# Reading the interface between a minibinder and Cas2

The target is the bacterial CRISPR-associated endoribonuclease Cas2. The site combines one face of a helix rich in lysine and arginine with a neighbouring strand and nearby loops. The binder is a helical miniprotein of 81 residues.

Target sequence: MRLMVFFDLPVNTKQRRKEYSRFRKSLINDGFMMLQYSVYVRLTRNHDDAQKHLRIVEANLPPAGSVRAMIVTEKQYTQMKLLCGAQMKDEHFLDTKDLLEI

Starting binder: SEAREQLAKQALEDVMLIFRLENPEDQEDLIASLSELYNPEQKRIFLEFVARVRAARPEARSRGDLHDIAEEILEEILAAQ

Modelled complex:
Amino acid sequence: MRLMVFFDLPVNTKQRRKEYSRFRKSLINDGFMMLQYSVYVRLTRNHDDAQKHLRIVEANLPPAGSVRAMIVTEKQYTQMKLLCGAQMKDEHFLDTKDLLEI
Amino acid sequence: SEAREQLAKQALEDVMLIFRLENPEDQEDLIASLSELYNPEQKRIFLEFVARVRAARPEARSRGDLHDIAEEILEEILAAQ
């Protein structure tokens, strides 16, 4: 299972910038990886583990902007299509071990 | 590698966010805040990247153009590591 987090956060003031970096740090420290701009993903063992990490995200929410989350199955996640982007070029040079690590 | 791919994604997003701000003092504040997300080796790469994009920014005709220029600069920096 994967926990996906999507956010749109303001950076217009010094306080908002601190809140932005703090929120991103909380995701990184909890084992999320960046999929693309403002989209973070965590591999989780099962639905209960995904709910546990969702509660951690909820405990670290910034006071402004928007944050959305959804839990998806591994099948749903692997069926996600990269319809455009530079990642397609990098995939041609990865060996099997690198692909399994992604 | 996954670590390099993650660095590239994060640095590109951060640079584009920094240069959405018009005020240089706000840019420096955001750079300082975002740099704390990077380990020491990655921070050095990020700060070099910011400096090179800042120098190239006057040549960009749009945000899309700036993004393409930034991608190219980042590829050069990472290839030199």
């Amino acid at each position: 299972m994967r926990l996906m987090v999507f956010f749109d956060l303001p950076v217009n003031t010094k306080q908002r910038r601190k809140e932005y970096s703090r929120f991103r740090k909380s995701l990184i420290n909890d084992g999320f990886m960046m999929l693309q701009y403002s989209v973070y993903v965590r591999l989780t063992r099962n639905h209960d583990d995904a709910q546990k990490h969702l509660r951690i995200v909820e405990a670290n929410l910034p006071p402004a902007g928007s944050v959305r989350a959804m839990i998806v199955t591994e099948k749903q996640y692997t069926q996600m299509k990269l319809l455009c982007g530079a990642q397609m070029k990098d995939e041609h040079f990865l060996d099997t071990k690198d692909l399994l690590e992604i | 590698s996954e670590a390099r791919e993650q660095l590239a994604k994060q640095a590109l997003e951060d640079v584009m966010l920094i240069f959405r701000l018009e005020n240089p003092e706000d840019q420096e504040d955001l750079i300082a805040s975002l740099s704390e997300l990077y380990n020491p080796e990655q921070k050095r790469i990020f700060l070099e990247f910011v400096a090179r994009v800042r120098a190239a920014r006057p040549e960009a005709r749009s945000r899309g153009d700036l993004h393409d220029i930034a991608e190219e600069i980042l590829e050069e920096i990472l290839a030199a590591q």

Structures and outcomes here are computed, with each effect judged from a model's assessment of the interface and nothing measured in a lab.

Each trial alters the parent sequence, meaning the best design so far, and is compared with it. Binder residues are spelled out (leucine 12), while target residues take three-letter names (Tyr37).

## Trial 1

What happens if we change leucine 12 to glutamine, in the binder's first helix?

Prediction: The replacement is expected to enhance affinity and enters the parent sequence. Leucine rests against the target's Tyr37, whereas glutamine finds no lasting partner. The binder shifts, bringing leucine 37 against Ser21 but losing hydrogen bonds to Tyr37 and the Ser38 backbone. These contacts do not readily explain the gain.

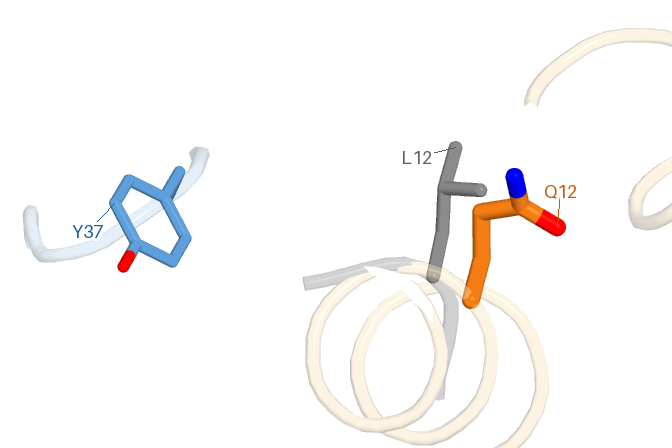
Leucine 12 (gray) to glutamine (orange), beside the target's Tyr37 (blue). Throughout, dashed lines are the polar contacts of just the one model drawn; the discussion ignores those that don't recur across predictions.

## Trial 2

Earlier in that helix, what does glutamine 6 to arginine do?

Prediction: A large predicted loss. Glutamine lies against Met33 and hydrogen-bonds to the Met34 backbone. With arginine, the model cannot place the binder reliably, which suggests that the longer, charged side chain fits poorly along this strand.

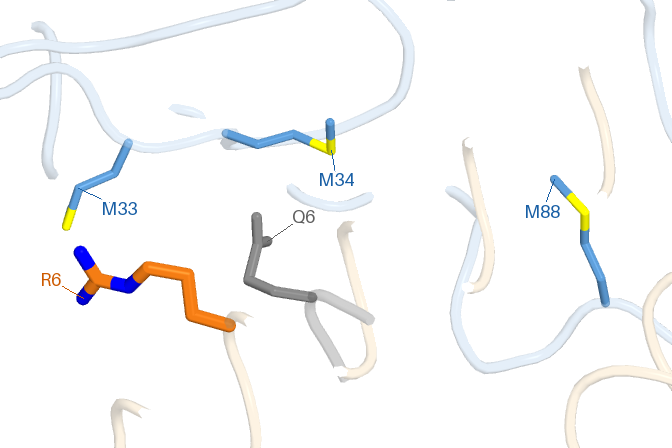
Glutamine 6 to arginine, near the target's Met33, Met34 and Met88.

## Trial 3

And if we trim lysine 9 to alanine, one turn along?

Prediction: The variant is far less likely to bind, by the model. Lysine donates a hydrogen bond to the Leu35 backbone, and the alanine version has no dependable arrangement on the target. A methyl group is probably too short to reach the strand.

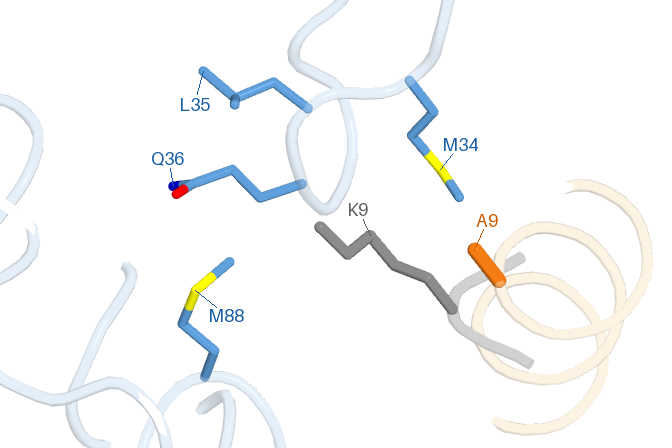
Lysine 9 to alanine, with the target's Met34, Leu35 and Gln36.

## Trial 4

How do glutamate 5 to aspartate, aspartate 29 to serine and leucine 37 to glycine fare together?

Prediction: They score far below the parent sequence, and the binder's placement becomes uncertain. Glutamate 5, in helix 1, has no stable contact to lose. In helix 2, however, aspartate 29 forms a salt bridge with Arg17, and leucine 37 covers Ser21, Arg24 and Lys25. Losing either could matter, but their effects cannot be separated.

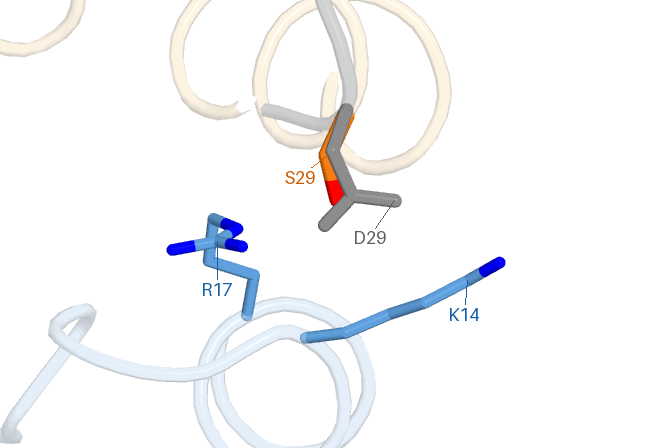
Aspartate 29 to serine, overlaid on the earlier pose, with the target's Lys14 and Arg17.

## Trial 5

Within helix 2, what follows from leucine 30 to phenylalanine, serine 33 to arginine and leucine 37 to phenylalanine?

Prediction: A predicted gain, and all three are carried forward. As the binder shifts, position 30 adds Val11 and Tyr20 to its Arg17 contact, and position 37 extends to Ile28. Arginine 33 lies along Arg17 and Lys18, which serine only grazes, though it nears the like-charged Lys14. Broader nonpolar contact plausibly helps, but the credit belongs to the set.

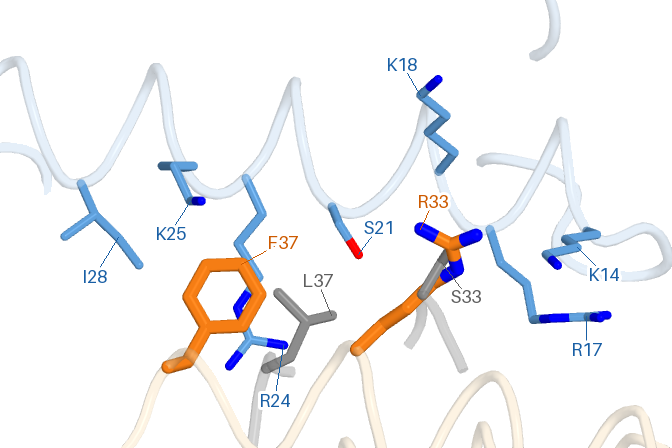
Leucine 37 to phenylalanine and serine 33 to arginine, with target residues including Arg17, Lys18 and Ile28.

## Trial 6

Suppose we combine glutamine 12 to leucine, arginine 33 to phenylalanine and phenylalanine 37 to glutamine?

Prediction: Predicted affinity falls sharply. Glutamine 12 now leans on Tyr37 in the parent sequence, while leucine hardly reaches it. Phenylalanine 33 still meets Arg17 and Lys18, but glutamine 37 keeps only Lys25, and the binder moves. Thinner coverage of the target helix is one possible cause.

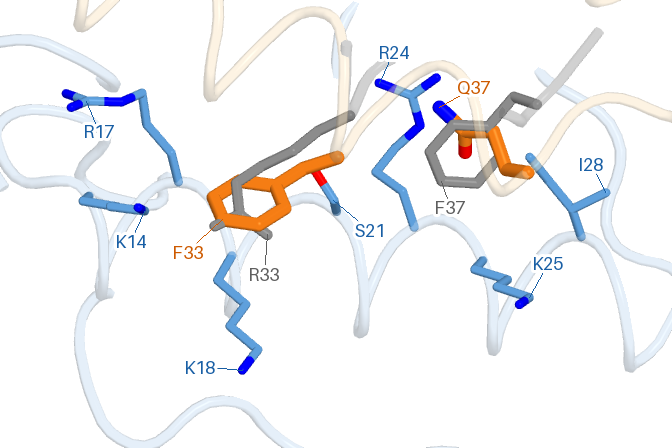
Arginine 33 to phenylalanine and phenylalanine 37 to glutamine, with target residues including Arg17, Lys18 and Lys25.

## Trial 7

What about phenylalanine 30 to valine, alone?

Prediction: This is expected to reduce affinity greatly. The ring spans Val11, Arg17 and Tyr20, and with valine no trustworthy complex emerges. A short, branched side chain probably cannot fill that space, and it also suits a helix less well.

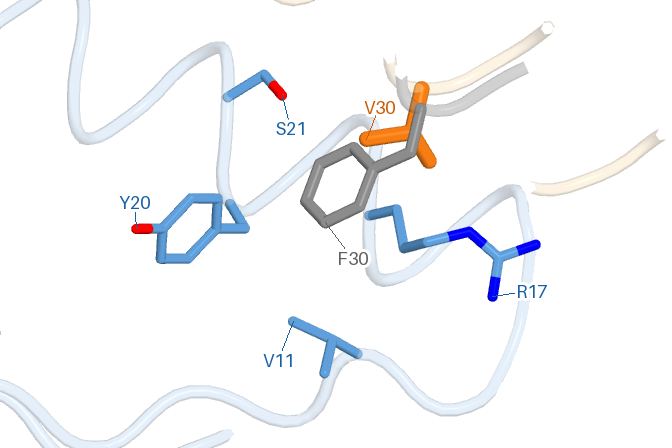
Phenylalanine 30 to valine, among the target's Val11, Arg17 and Tyr20.

## Trial 8

Next door, how does aspartate 29 to tyrosine turn out?

Prediction: It scores far below the parent sequence. Aspartate touches Lys14 and pairs with Arg17, while the tyrosine variant cannot be positioned with confidence. A bulky, neutral ring seems a poor substitute for an acid beside these positive charges.

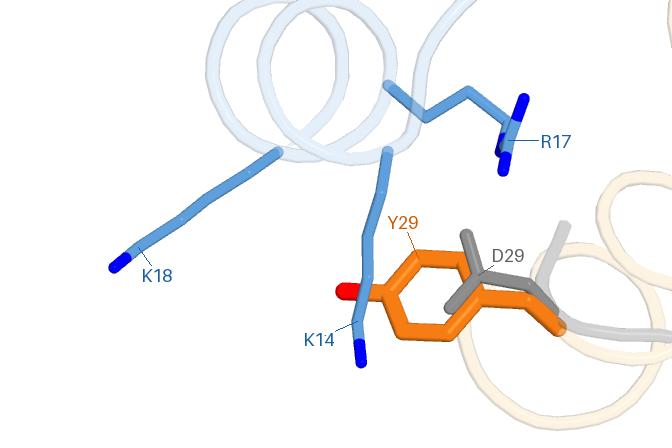
Aspartate 29 to tyrosine, overlaid on the earlier pose, with the target's Lys14, Arg17 and Lys18.

## Trial 9

Late in helix 1, what would you expect from arginine 20 to leucine?

Prediction: A large predicted loss. Neither side chain holds a contact with the target, so there is no direct explanation. The binder does shift, parting glutamine 10 from Met34 and moving the hydrogen bonding of glutamate 13 from Ser38 to the Tyr37 backbone.

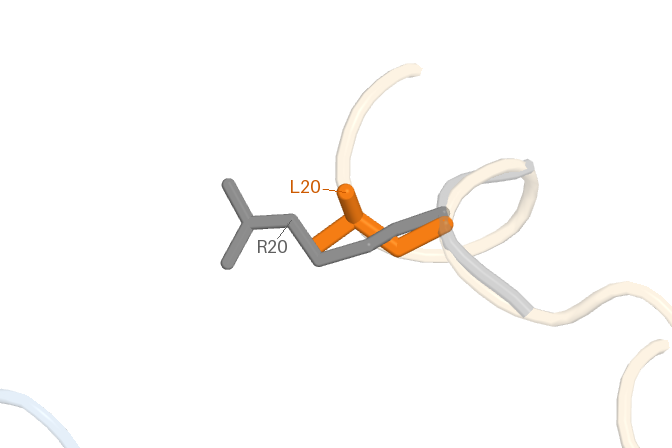
Arginine 20 to leucine, with the old binder overlaid on the new pose and no target residue near enough to draw.

## Trial 10

What comes of leucine 21 to valine, phenylalanine 30 to glycine and arginine 63 to asparagine?

Prediction: Binding is much less likely, by the model, which finds no convincing placement. Leucine 21, in a loop, and phenylalanine 30 both contact Val11 and Arg17 in the parent sequence, while arginine 63 in helix 4 has no regular target partner. Given trial 7, removing the ring may be enough to account for this.

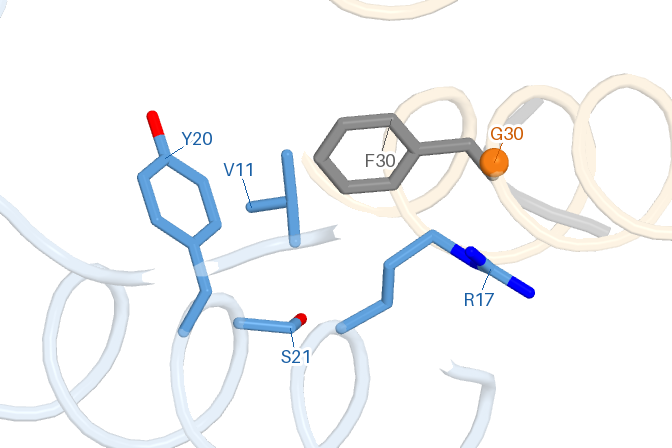
Phenylalanine 30 to glycine, with the target's Val11, Arg17 and Tyr20.

## Trial 11

How does the design respond to aspartate 26 to tyrosine, early in helix 2?

Prediction: Predicted affinity falls steeply. Tyrosine still touches Arg17 but cannot make aspartate's salt bridge, and aspartate 29 loses contact with Lys14. The charge pair appears to matter more than contact alone.

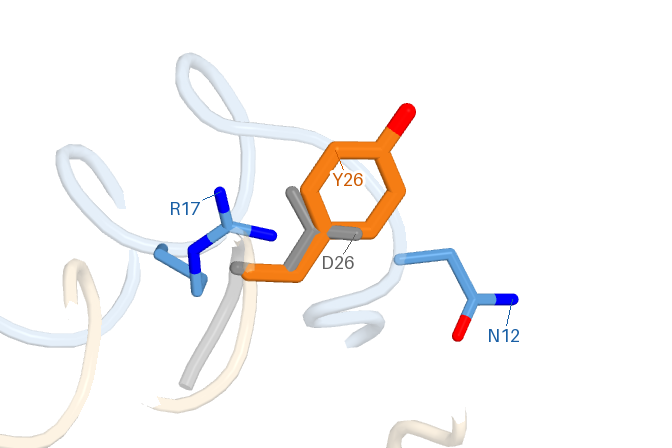
Aspartate 26 to tyrosine, beside the target's Asn12 and Arg17.

## Trial 12

Back in helix 1, what is the effect of leucine 17 to isoleucine?

Prediction: The replacement is expected to reduce affinity. Isoleucine keeps Tyr20 and adds Val11 as the binder shifts, so the contacts do not explain the loss. Branching nearer the backbone may sit less comfortably in this helix.

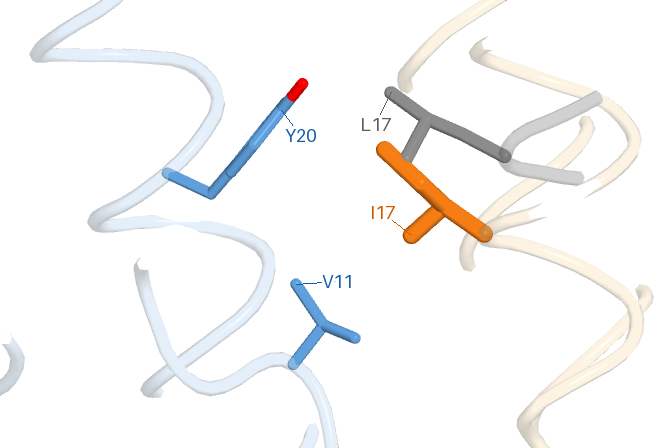
Leucine 17 to isoleucine, with the target's Val11 and Tyr20.

## Trial 13

Where do glutamine 10 to leucine, phenylalanine 30 to leucine and arginine 33 to valine take us?

Prediction: The variant scores below the parent sequence. Position 10, in helix 1, trades its Met34 contact and its hydrogen bond to Arg24 for contact with Ile28 and Tyr40. Position 30 retains only Arg17, and position 33 only Lys18. The new nonpolar contacts apparently fail to repay these losses, though no single replacement can be blamed.

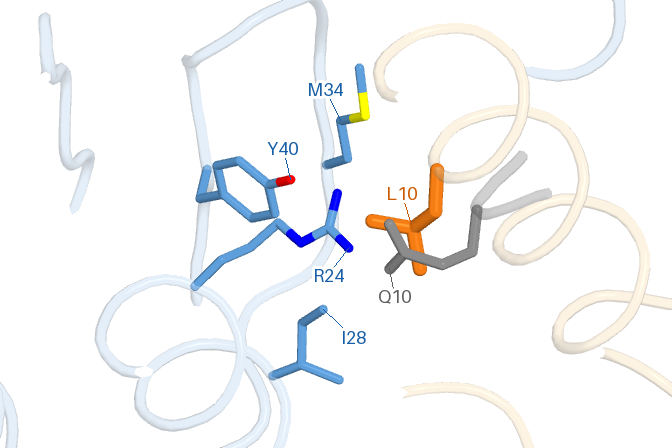
Glutamine 10 to leucine, among the target's Arg24, Ile28, Met34 and Tyr40.

## Trial 14

What does phenylalanine 37 to glutamine do by itself?

Prediction: A predicted loss. Glutamine hydrogen-bonds to Arg24 and the Ser21 backbone, but gives up the ring's spread across Ser21, Arg24, Lys25 and Ile28. Lysine and arginine have long hydrocarbon stems, which may be why this charged patch favors a nonpolar partner.

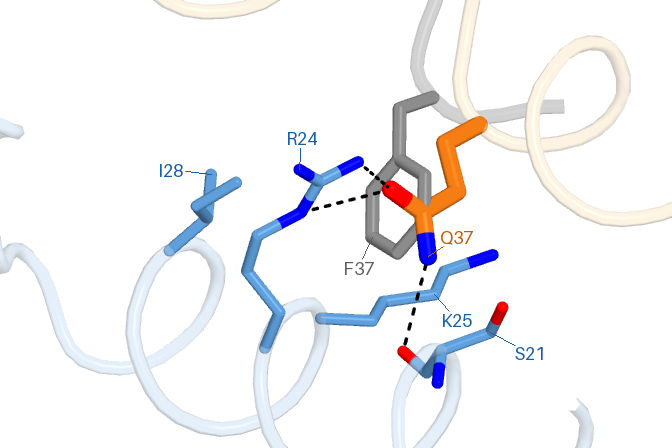
Phenylalanine 37 to glutamine, facing the target's Ser21, Arg24, Lys25 and Ile28.

## Trial 15

In the loop after helix 1, how does leucine 21 to glutamate fare?

Prediction: It is expected to reduce affinity substantially. Leucine nestles against Val11 and Arg17, whereas glutamate meets Asn12 in a shifted complex and forms no salt bridge. This position seems to need nonpolar contact, despite the positive charge nearby.

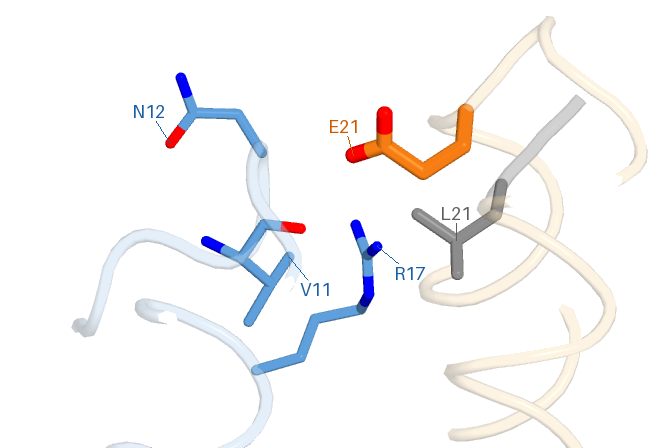
Leucine 21 to glutamate, near the target's Val11, Asn12 and Arg17.

## Trial 16

What if we change glutamate 13 to glutamine, midway along helix 1?

Prediction: Predicted affinity is about level, and the parent sequence stays. Glutamate touches Met34 and Tyr37 and hydrogen-bonds to Ser38. Glutamine keeps Tyr37 and bonds to Tyr20 instead, so one polar arrangement may compensate for the other.

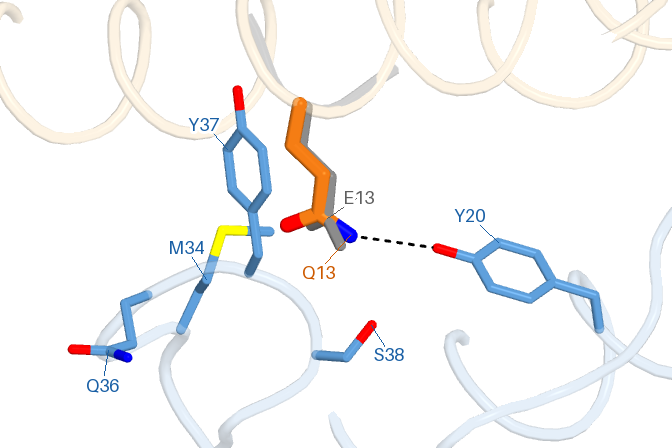
Glutamate 13 to glutamine, with the target's Tyr20, Met34, Tyr37 and Ser38.

## Trial 17

And another acid-to-amide replacement, aspartate 26 to asparagine?

Prediction: It scores far below the parent sequence. Asparagine still touches Arg17 and hydrogen-bonds to it, but the salt bridge is gone, and glutamate 13 loses a bond to Ser38. Since both this similarly sized residue and tyrosine fare badly, the negative charge is probably what counts.

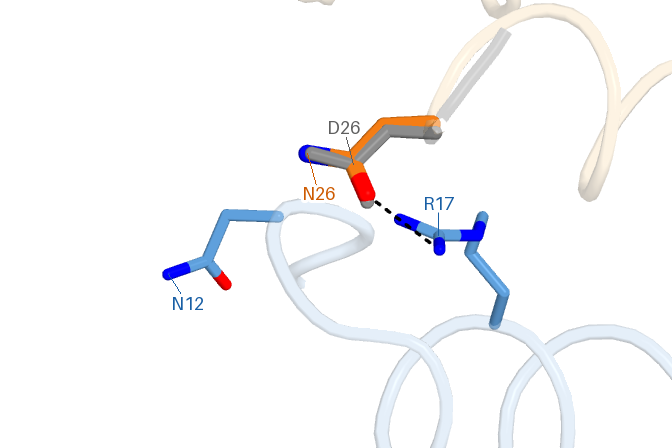
Aspartate 26 to asparagine, beside the target's Asn12 and Arg17.

## Trial 18

What happens with a larger ring, phenylalanine 37 to tryptophan?

Prediction: Predicted affinity falls. Tryptophan makes no consistent contact with the patch that phenylalanine covers, and as the binder moves, lysine 9 loses its bond to the Leu35 backbone. The double ring may be too large to settle here.

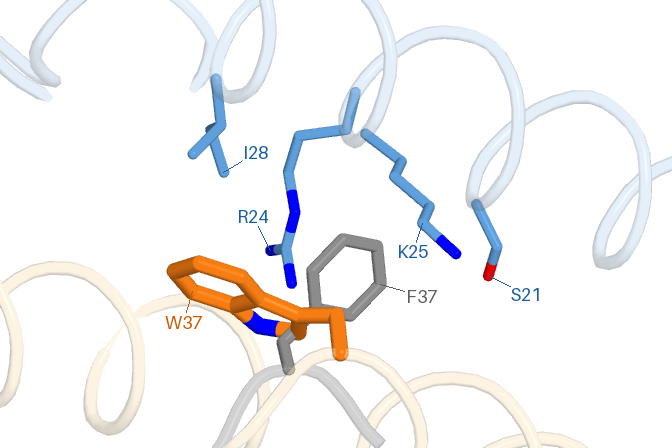
Phenylalanine 37 to tryptophan, with the target's Ser21, Arg24, Lys25 and Ile28.

## Trial 19

Opposite the target strand, what does lysine 9 to leucine do?

Prediction: Predicted affinity rises, and the replacement is kept. Leucine gives up the hydrogen bond to the Leu35 backbone but retains Met34 and adds Gln36 and Tyr37. Together with the alanine result, this suggests that the position needs enough bulk to reach the strand, with the charge dispensable.

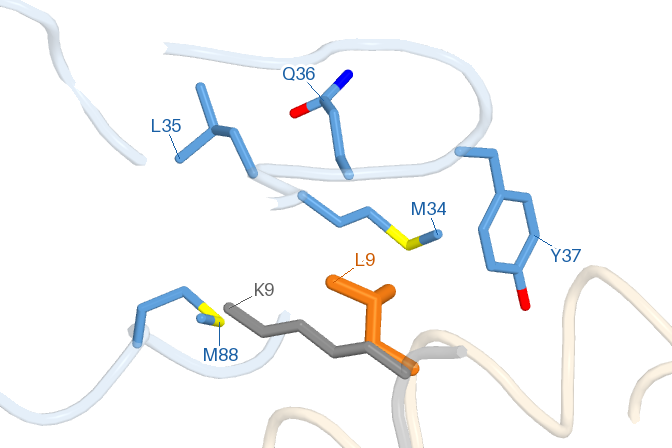
Lysine 9 to leucine, along the target's Met34, Leu35, Gln36 and Tyr37.

## What does Cas2 want from a binder?

The best design is that of trial 19, which scores far above the start. It carries leucine 9, glutamine 12, phenylalanine 30, arginine 33 and phenylalanine 37.

Final binder: SEAREQLALQAQEDVMLIFRLENPEDQEDFIARLSEFYNPEQKRIFLEFVARVRAARPEARSRGDLHDIAEEILEEILAAQ

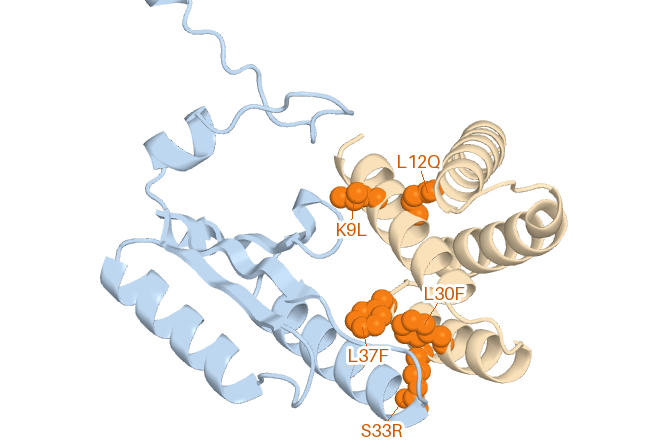
The final complex, with the target pale blue, the binder pale orange and side chains that differ from the start as orange spheres.

Around the target's Arg17, the predictions favor both charge pairing and nonpolar cover. Aspartates 26 and 29 supply salt bridges, while leucine 17, leucine 21 and phenylalanine 30 together cover Val11, Arg17 and Tyr20. Further along the target helix, position 37 does better with phenylalanine than with glutamine or tryptophan.

Along the strand and adjoining loop, they favor glutamine 6 for its bond to the Met34 backbone and leucine 9 for nonpolar bulk. Position 13 accepts glutamate or glutamine. Glutamine is preferred to leucine at 12 for unclear reasons, and arginine 33 is supported only as part of a group.

The predictions argue against neutralizing aspartate 26 or 29, placing small side chains at 9 or 30, or introducing arginine at 6, isoleucine at 17 or glutamate at 21. They also favor keeping arginine over leucine at 20, even though neither has a lasting contact with the target.